The target was a divalent cation tolerance protein from Luteibacter, or possibly one domain of it. Its site combined the face of a helix, neighbouring strands and loops bearing aromatic and acidic side chains, and a stretch near the C-terminus.

Target sequence: MGGMSEAIVILIACPPGDVPAALASGLVEAGLAACVNHLPGMRSTYRWEGKVVTDAEDLLLVKTVRESFAAVEAFVAAHHPYEVPEIVALTIAAAHAPYLRWLETSVLASQYGTARS

Starting minibinder, 72 residues: SPRRYYPEEQQEARPELRNLAVELLARREKLSPEDQRYVEEVFDKIGGGEYKTLEQLIIAIERLKRILAKIQ

Predicted starting complex, target first:
């Protein structure tokens, strides 16, 4: 049991529009994610400059491994329009074994990802 | 989440900087120890959101381009 890669889901909040699709395709192309789910229609409520505001956002669920978090973070920070984007990792406590194997083998084991041409 | 946007002029430079750093790290055996440390620092700073201005991005990009030129 020891020594197995830790599968994670990374939550990324995005403005609606072209950003989430570009991030999803870029993460998969760079070998940093096995899959990215794109969920439109999220409403985000938070305090900003003394006021409670509600904005429309899209959510990305990035399926990857813990070893790739730093590379995903750098990729998202470079391509995301927010100065402080929401990038939060959750551990996958259990997964269907064939799915987990597919996930682990679909993520290229580059600590940094690949450059885009 | 915080909604402060990067200025539009930075939006092309930020991916360019990351891509240069990744390309150089893929060839780290060709880098001097000093250059390797600098490229690693750039990569970490991108992830940490530490590049705040276009000038900072341009300075870093120009330095990475000079490093890349040395190993080609």
């Amino acid at each position: 049991m020891g020594g197995m890669s830790e599968a994670i889901v990374i939550l990324i909040a995005c403005p609606p529009g072209d950003v989430p699709a570009a991030l999803a395709s870029g993460l998969v192309e760079a070998g940093l994610a096995a899959c990215v789910n794109h969920l439109p229609g999220m409403r985000s409520t938070y305090r900003w400059e003394g006021k409670v505001v509600t904005d429309a956002e899209d959510l990305l669920l990035v399926k990857t491994v813990r070893e790739s978090f730093a590379a995903v973070e750098a990729f998202v920070a470079a391509h995301h329009p927010y100065e402080v984007p929401e990038i939060v990792a959750l551990t996958i406590a259990a997964a269907h074994a064939p799915y987990l194997r597919w996930l682990e083998t679909s993520v290229l084991a580059s600590q940094y990802g690949t450059a885009r041409s | 989440s915080p909604r402060r946007y990067y200025p539009e002029e930075q939006q092309e430079a930020r991916p360019e900087l990351r891509n240069l750093a990744v390309e150089l790290l893929a060839r780290r055996e060709k880098l001097s120890p000093e250059d390797q440390r600098y490229v690693e620092e750039v990569f970490d700073k991108i992830g940490g959101g530490e590049y705040k201005t276009l000038e900072q991005l341009i300075i870093a990009i120009e330095r990475l381009k000079r490093i890349l030129a040395k190993i080609q």

The binder's N-terminal loop lay against target Y46, W48, D55, E57 and P81 to V84. Its first two helices met the target helix from A71 to H79 and the region around target Y112. All structures here were computed, and every effect on binding is a model's presumably sensible estimate rather than a measurement. Each design made substitutions in the incumbent, the best binder up to that point.

The first design combined S1D, R3Y and G47M. Binder S1 had hydrogen bonded to target E57, and R3 had lain against target Y46 and Y82 while forming salt bridges with D55 and E57. G47, in the binder's second helix, had only grazed the target helix. The design scored below the start and could not be placed confidently. Adding a negative charge and removing a positive one beside two target carboxylates may have hurt, though no substitution was tested alone.

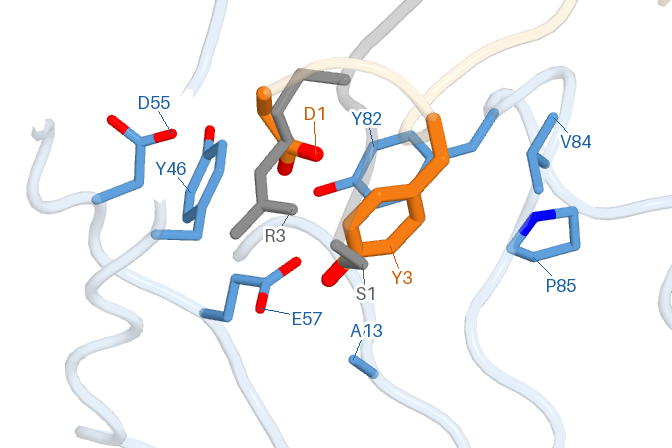
R3Y and S1D laid onto the earlier pose near target Y46, D55, E57 and Y82, with old side chains gray, new ones orange and target residues blue. Only one of the repeated predictions is pictured each time, with dashes for its possible hydrogen bonds; a bond that most other predictions lack is treated as absent in the text.

Y6L changed a binder loop residue that had rested on target Y82 and E83 and shared a backbone hydrogen bond with P81. It scored above the start and became the incumbent. Leucine kept those contacts and also packed against target P81, while binder Q11 reached P81 and binder N19 reached target R116. The smaller side chain may have let the loop settle more closely around the proline.

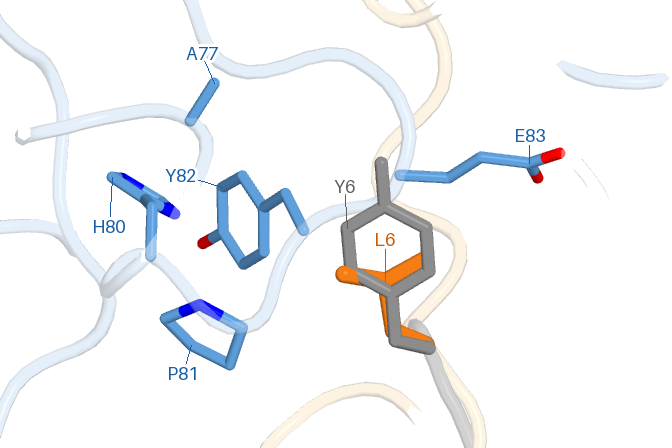
Y6L beside target P81, Y82 and E83.

Next came P15A, V22M and G47A. In the binder's first helix, P15 had touched target A78 and H79, and V22 had touched T114. Binder G47 had skimmed target E73, A74 and A77. This combination scored far below the incumbent, with no reliable pose. Lost proline packing or crowding by the larger replacements could have been responsible.

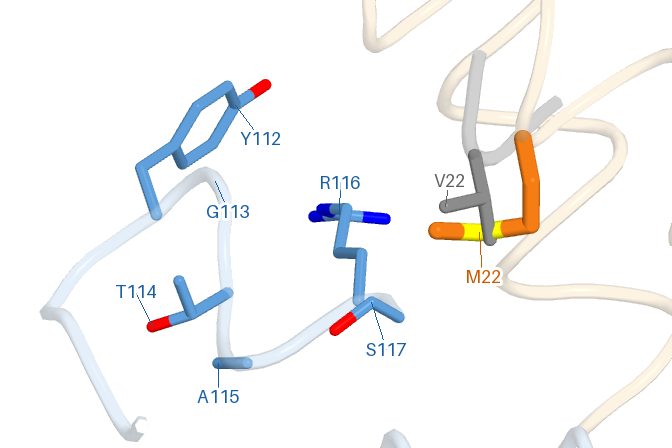
V22M near target Y112, T114 and A115.

R3E, R4P and I46L were tried together. Binder R3 had paired with target E57, and binder I46 had covered target A74 and A78. Binder R4 had lain on target W48, formed salt bridges with E49 and E83, and bonded to the backbone of E83. The result scored far below the incumbent, and its placement was uncertain. Glutamate could have been repelled by target E57, and proline, which lacks an amide hydrogen, could have disrupted the backbone pairing.

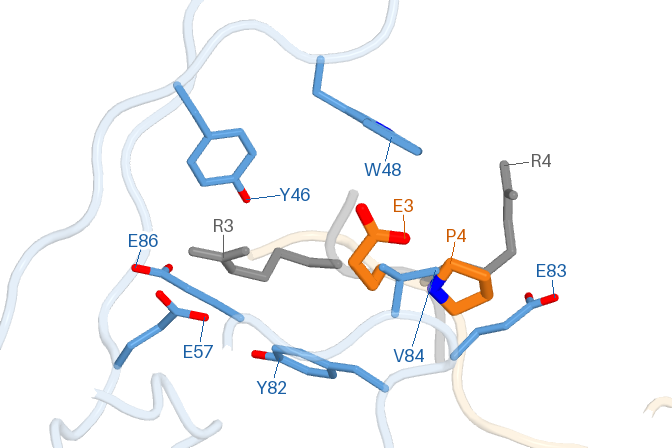
R3E and R4P near target W48, E57 and E83.

Another design carried R3G, R18Y and N19D. Binder R3 had contacted target Y46, Y82 and E57. In the first helix, R18 had leaned on target F75 and A78 and hydrogen bonded to the backbone of Y112 and T114, while N19 had met target A115 and R116. The design scored far above the incumbent, and all three substitutions were carried forward. Binder Y18 spread across target A74, F75, A78 and H79, whereas G3 made scant contact and D19 none that persisted. An aromatic ring on this largely nonpolar helix face was the likeliest benefit, although it was not isolated.

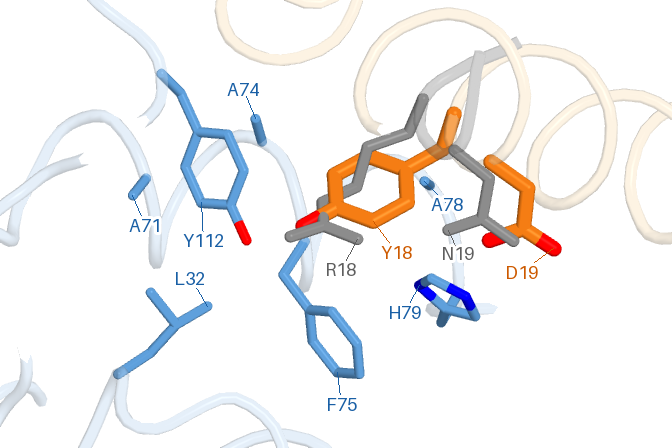
R18Y and N19D with target A74, F75, A78 and H79.

G3R then restored arginine where glycine had just brushed target Y46 and W48. It scored about level with the incumbent, so glycine stayed. The arginine packed against target Y46 and Y82, hydrogen bonded to S44 and formed salt bridges with E57 and E86. The cost of ordering and desolvating it may have cancelled these gains. The comparison also suggested that the preceding improvement had come from binder position 18, 19 or both.

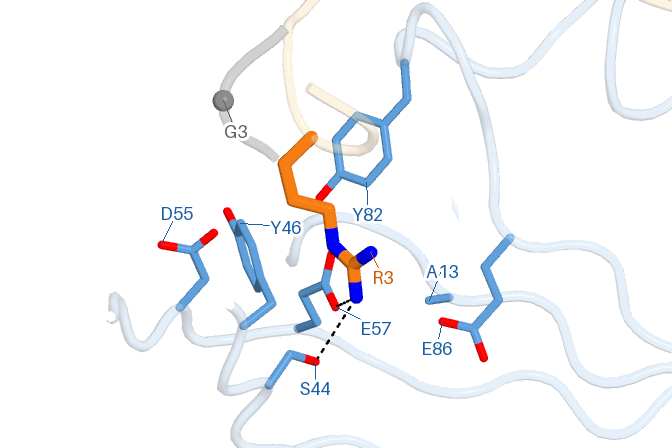
G3R among target S44, Y46, E57, Y82 and E86.

R28M, F43M and G47Y altered the binder's helices. R28 had contacted target G113 and the backbone of Y112, F43 had lain against target A71, A74 and Y112, and G47 had hardly reached the target helix. The design scored far below the incumbent. M28 made no lasting contact, and M43 kept only target Y112. Y47 met target A70, A71, A74 and Y112, but binder I46 lost target A74 and A78. A large ring in place of glycine may have wedged the helices apart.

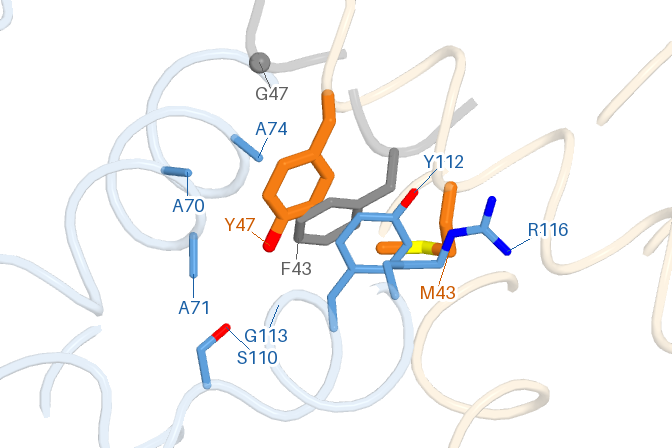
G47Y and F43M near target A70, A71, A74 and Y112.

Y5F removed the hydroxyl from a binder ring that had sat against target P15, P81 and Y82. The two designs scored about the same, and tyrosine was retained. Phenylalanine touched the same residues, suggesting that the ring did the work against these prolines and the target tyrosine.

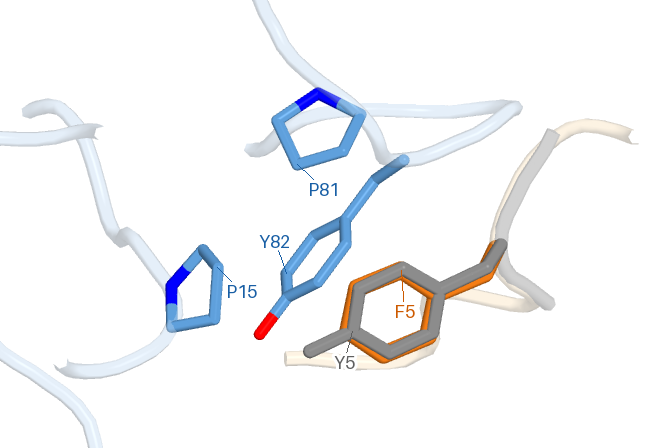
Y5F against target P15, P81 and Y82.

S1R was paired with Y18I. Binder S1 had touched target Y82 and made backbone hydrogen bonds to Y46 and E57, and binder Y18 had covered target A74, F75, A78 and H79. The pair scored far below the incumbent and gave no trustworthy pose. Short, branched isoleucine probably could not span the same surface, though the arginine may also have contributed.

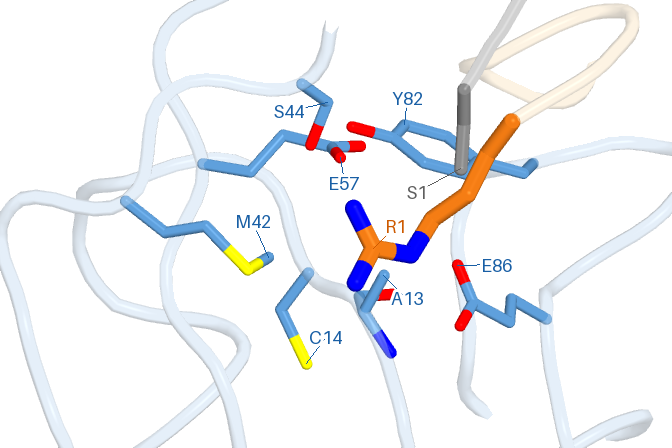
S1R laid onto the earlier pose near target S44, E57, Y82 and E86.

R4F replaced a binder arginine that, in this incumbent, had rested on target W48 and paired with the backbone of E83. It scored below the incumbent. Phenylalanine preserved both interactions, so the contacts did not explain the drop. Positive charge may have been useful near this acidic part of the target even without a steady salt bridge.

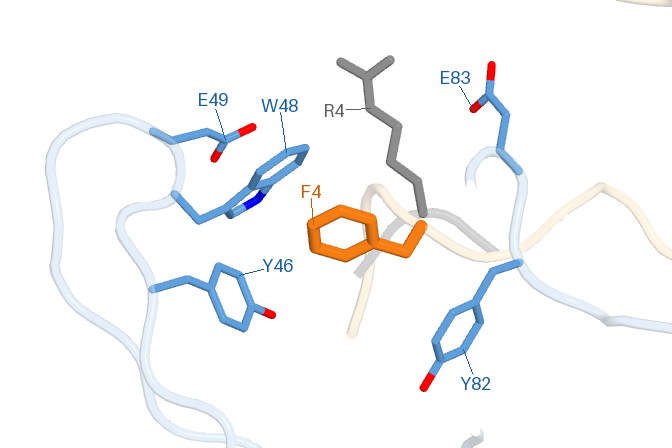
R4F beside target W48, E49 and E83.

S1F and L25E followed. Binder S1 had contacted target Y46, E57 and Y82, and L25, in the first helix, had touched target Y112. Scoring above the incumbent, this design replaced it. The pose shifted, with F1 packing against target W48 and V53 and making a backbone hydrogen bond to D55. Binder G3 gained a backbone hydrogen bond to target W48, and binder R4 gained contact with Y46. E25 had no stable partner, and binder F43 lost target A71 and A74. Covering nonpolar strand surface with a ring plausibly outweighed those losses, but the two substitutions were not separated.

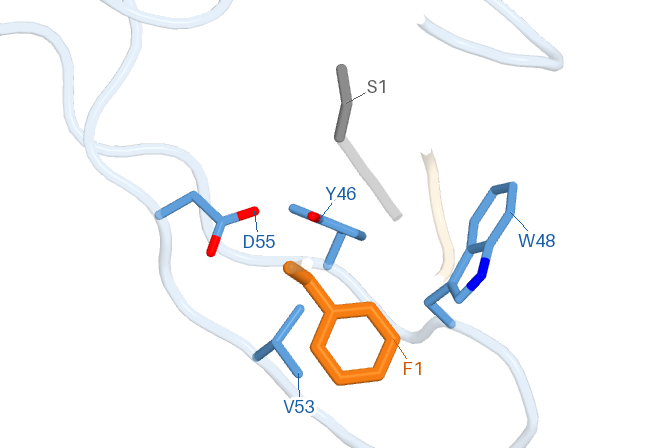
S1F near target Y46, W48, V53 and D55, with the old binder laid onto the new pose.

The next design combined R4K, Y5P and D44A. By then binder R4 lay against target Y46, W48 and Y82 and formed salt bridges with D55 and E57. Binder Y5 had covered target P15, P81 and Y82, and D44, in the second helix, had grazed Y112. The design scored below the incumbent. In a shifted pose, K4 engaged only target E83, P5 scarcely reached P81, and A44 had no steady contact. Lysine's charge may have been a poor substitute for arginine's flat guanidinium group, although losing the ring at binder position 5 was also a plausible cause.

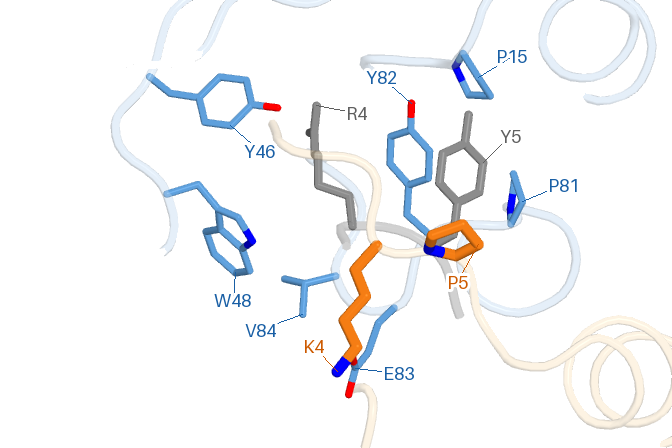
R4K and Y5P with target Y46, W48, P81, Y82 and E83.

Q11F, Y18L and F43Y were made together. Binder Q11, in the first helix, had touched target P81, Y18 had covered the target helix face, and F43 had met target Y112. This set scored far below the incumbent. F11 reached target H79, H80 and P81, and Y43 stayed on Y112. L18 kept target A74, F75 and A78 but lost H79, while binder Y5 lost target P15. Leucine may have filled the site less well, or F11 may have disturbed the nearby loop.

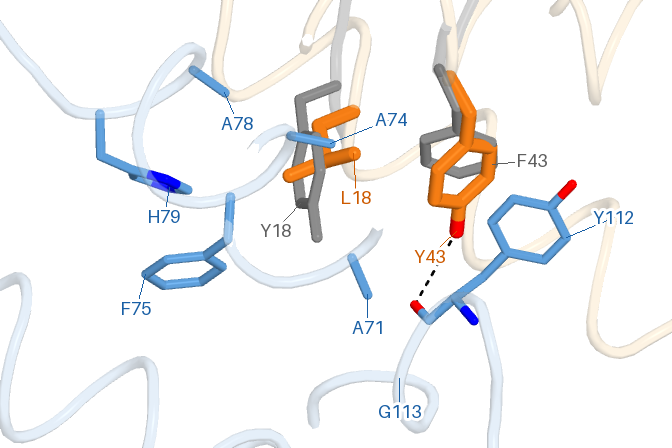
Y18L and F43Y near target A74, F75, A78, H79 and Y112.

R4M came with E25D. Binder R4 had joined the target's aromatic cluster to D55 and E57, whereas binder E25 had lacked a regular partner. The pair scored below the incumbent. M4 retained only target W48 and the backbone bond to E83, D25 brushed target T114 and A115, and binder F1 lost W48 and V53. Methionine is long but cannot form salt bridges, which probably loosened the loop.

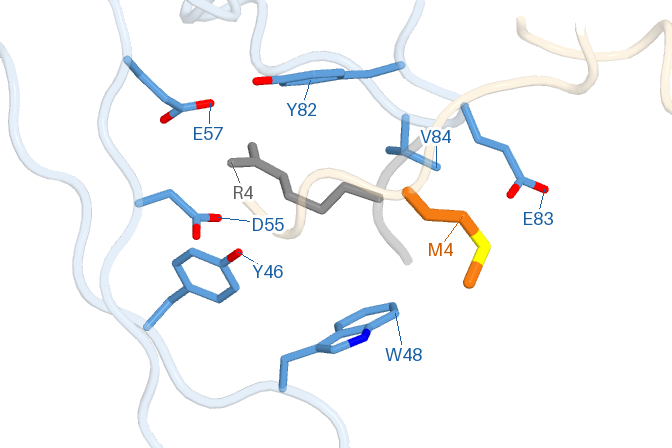
R4M among target Y46, W48, D55 and E57.

R4L changed that arginine alone, with its contacts to target Y46, W48, Y82, D55, E57 and E83. The variant scored below the incumbent. Like methionine, leucine held only target W48 and the backbone of E83. Binder F1 left target W48, V53 and D55 for Y82. This single substitution suggested that arginine helped organize the whole N-terminus in a way that nonpolar packing could not.

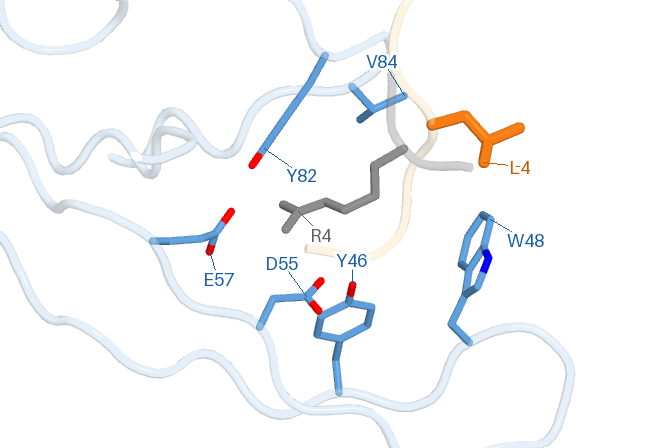
R4L near target Y46, W48, D55, E57 and Y82.

A26M lengthened a side chain in the binder's first helix that had made no consistent contact with the target. It scored about even with the incumbent, and alanine stayed. Methionine only skimmed target T114, presumably burying too little surface to matter.

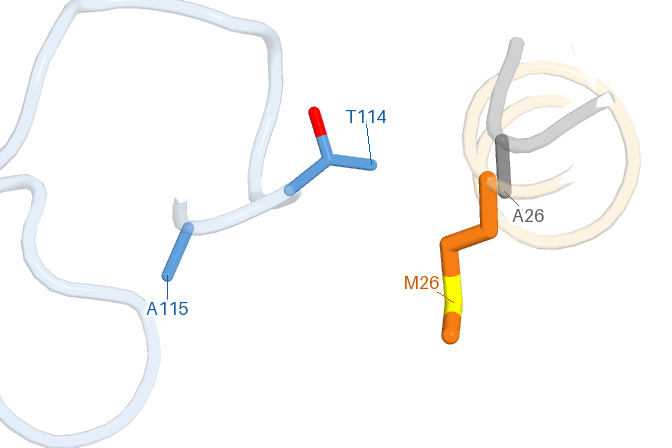
A26M beside target T114 and A115.

G3M was combined with Y18D. Binder G3 had made a backbone hydrogen bond to target W48, and Y18 had lain across target A74, F75, A78 and H79. The design scored far below the incumbent, and no dependable pose emerged. Aspartate would have put a short, charged group against a mostly nonpolar surface, a likely penalty, though an effect of methionine could not be excluded.

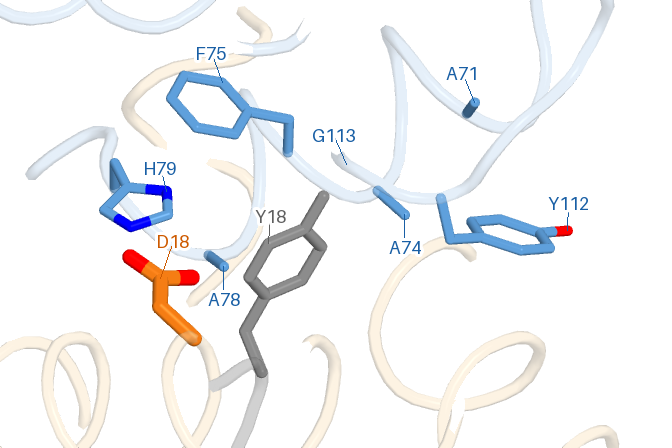
Y18D laid onto the earlier pose near target A74, F75, A78 and H79.

The best design overall was therefore the incumbent established by S1F and L25E, which also carried R3G, Y6L, R18Y and N19D. It scored far above the start, and its interface was predicted with confidence.

Final sequence: FPGRYLPEEQQEARPELYDLAVELEARREKLSPEDQRYVEEVFDKIGGGEYKTLEQLIIAIERLKRILAKIQ

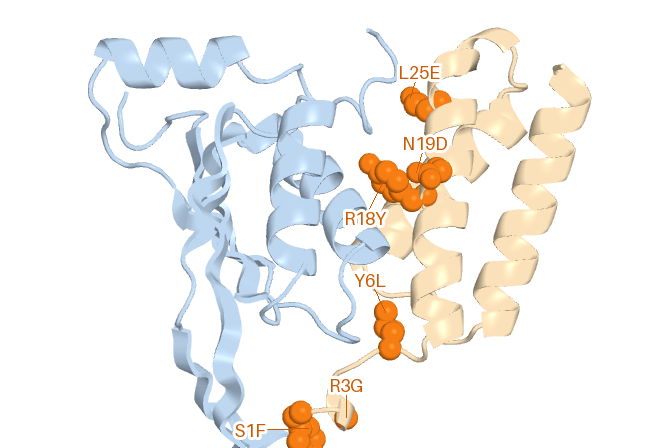
The whole final complex, with the target pale blue, the binder pale orange and side chains that differ from the start shown as orange spheres.

In the binder's N-terminal loop, the predictions favored arginine at position 4, where it could lie against target Y46, W48 and Y82 and pair with D55 and E57. They preferred leucine to tyrosine at position 6, with the backbones of positions 4 and 6 bonded to target E83 and P81. Either tyrosine or phenylalanine served at position 5. Phenylalanine at position 1 appeared to suit target W48 and V53, though it was tested only alongside L25E.

In the binder's helices, the predictions pointed to tyrosine at position 18, covering target A74, F75, A78 and H79. Every design that replaced it scored far lower, although each carried other substitutions. Binder Q11, R14, P15, F43 and I46 completed this surface, while arginine at loop position 3 and methionine at position 26 brought no clear gain. The best-supported thing to avoid was a nonpolar replacement for binder R4. Less certainly, the predictions also disfavored proline at binder position 4 or 5, acidic residues at 1 or 3, aliphatic or acidic residues at 18, and anything larger than glycine at 47.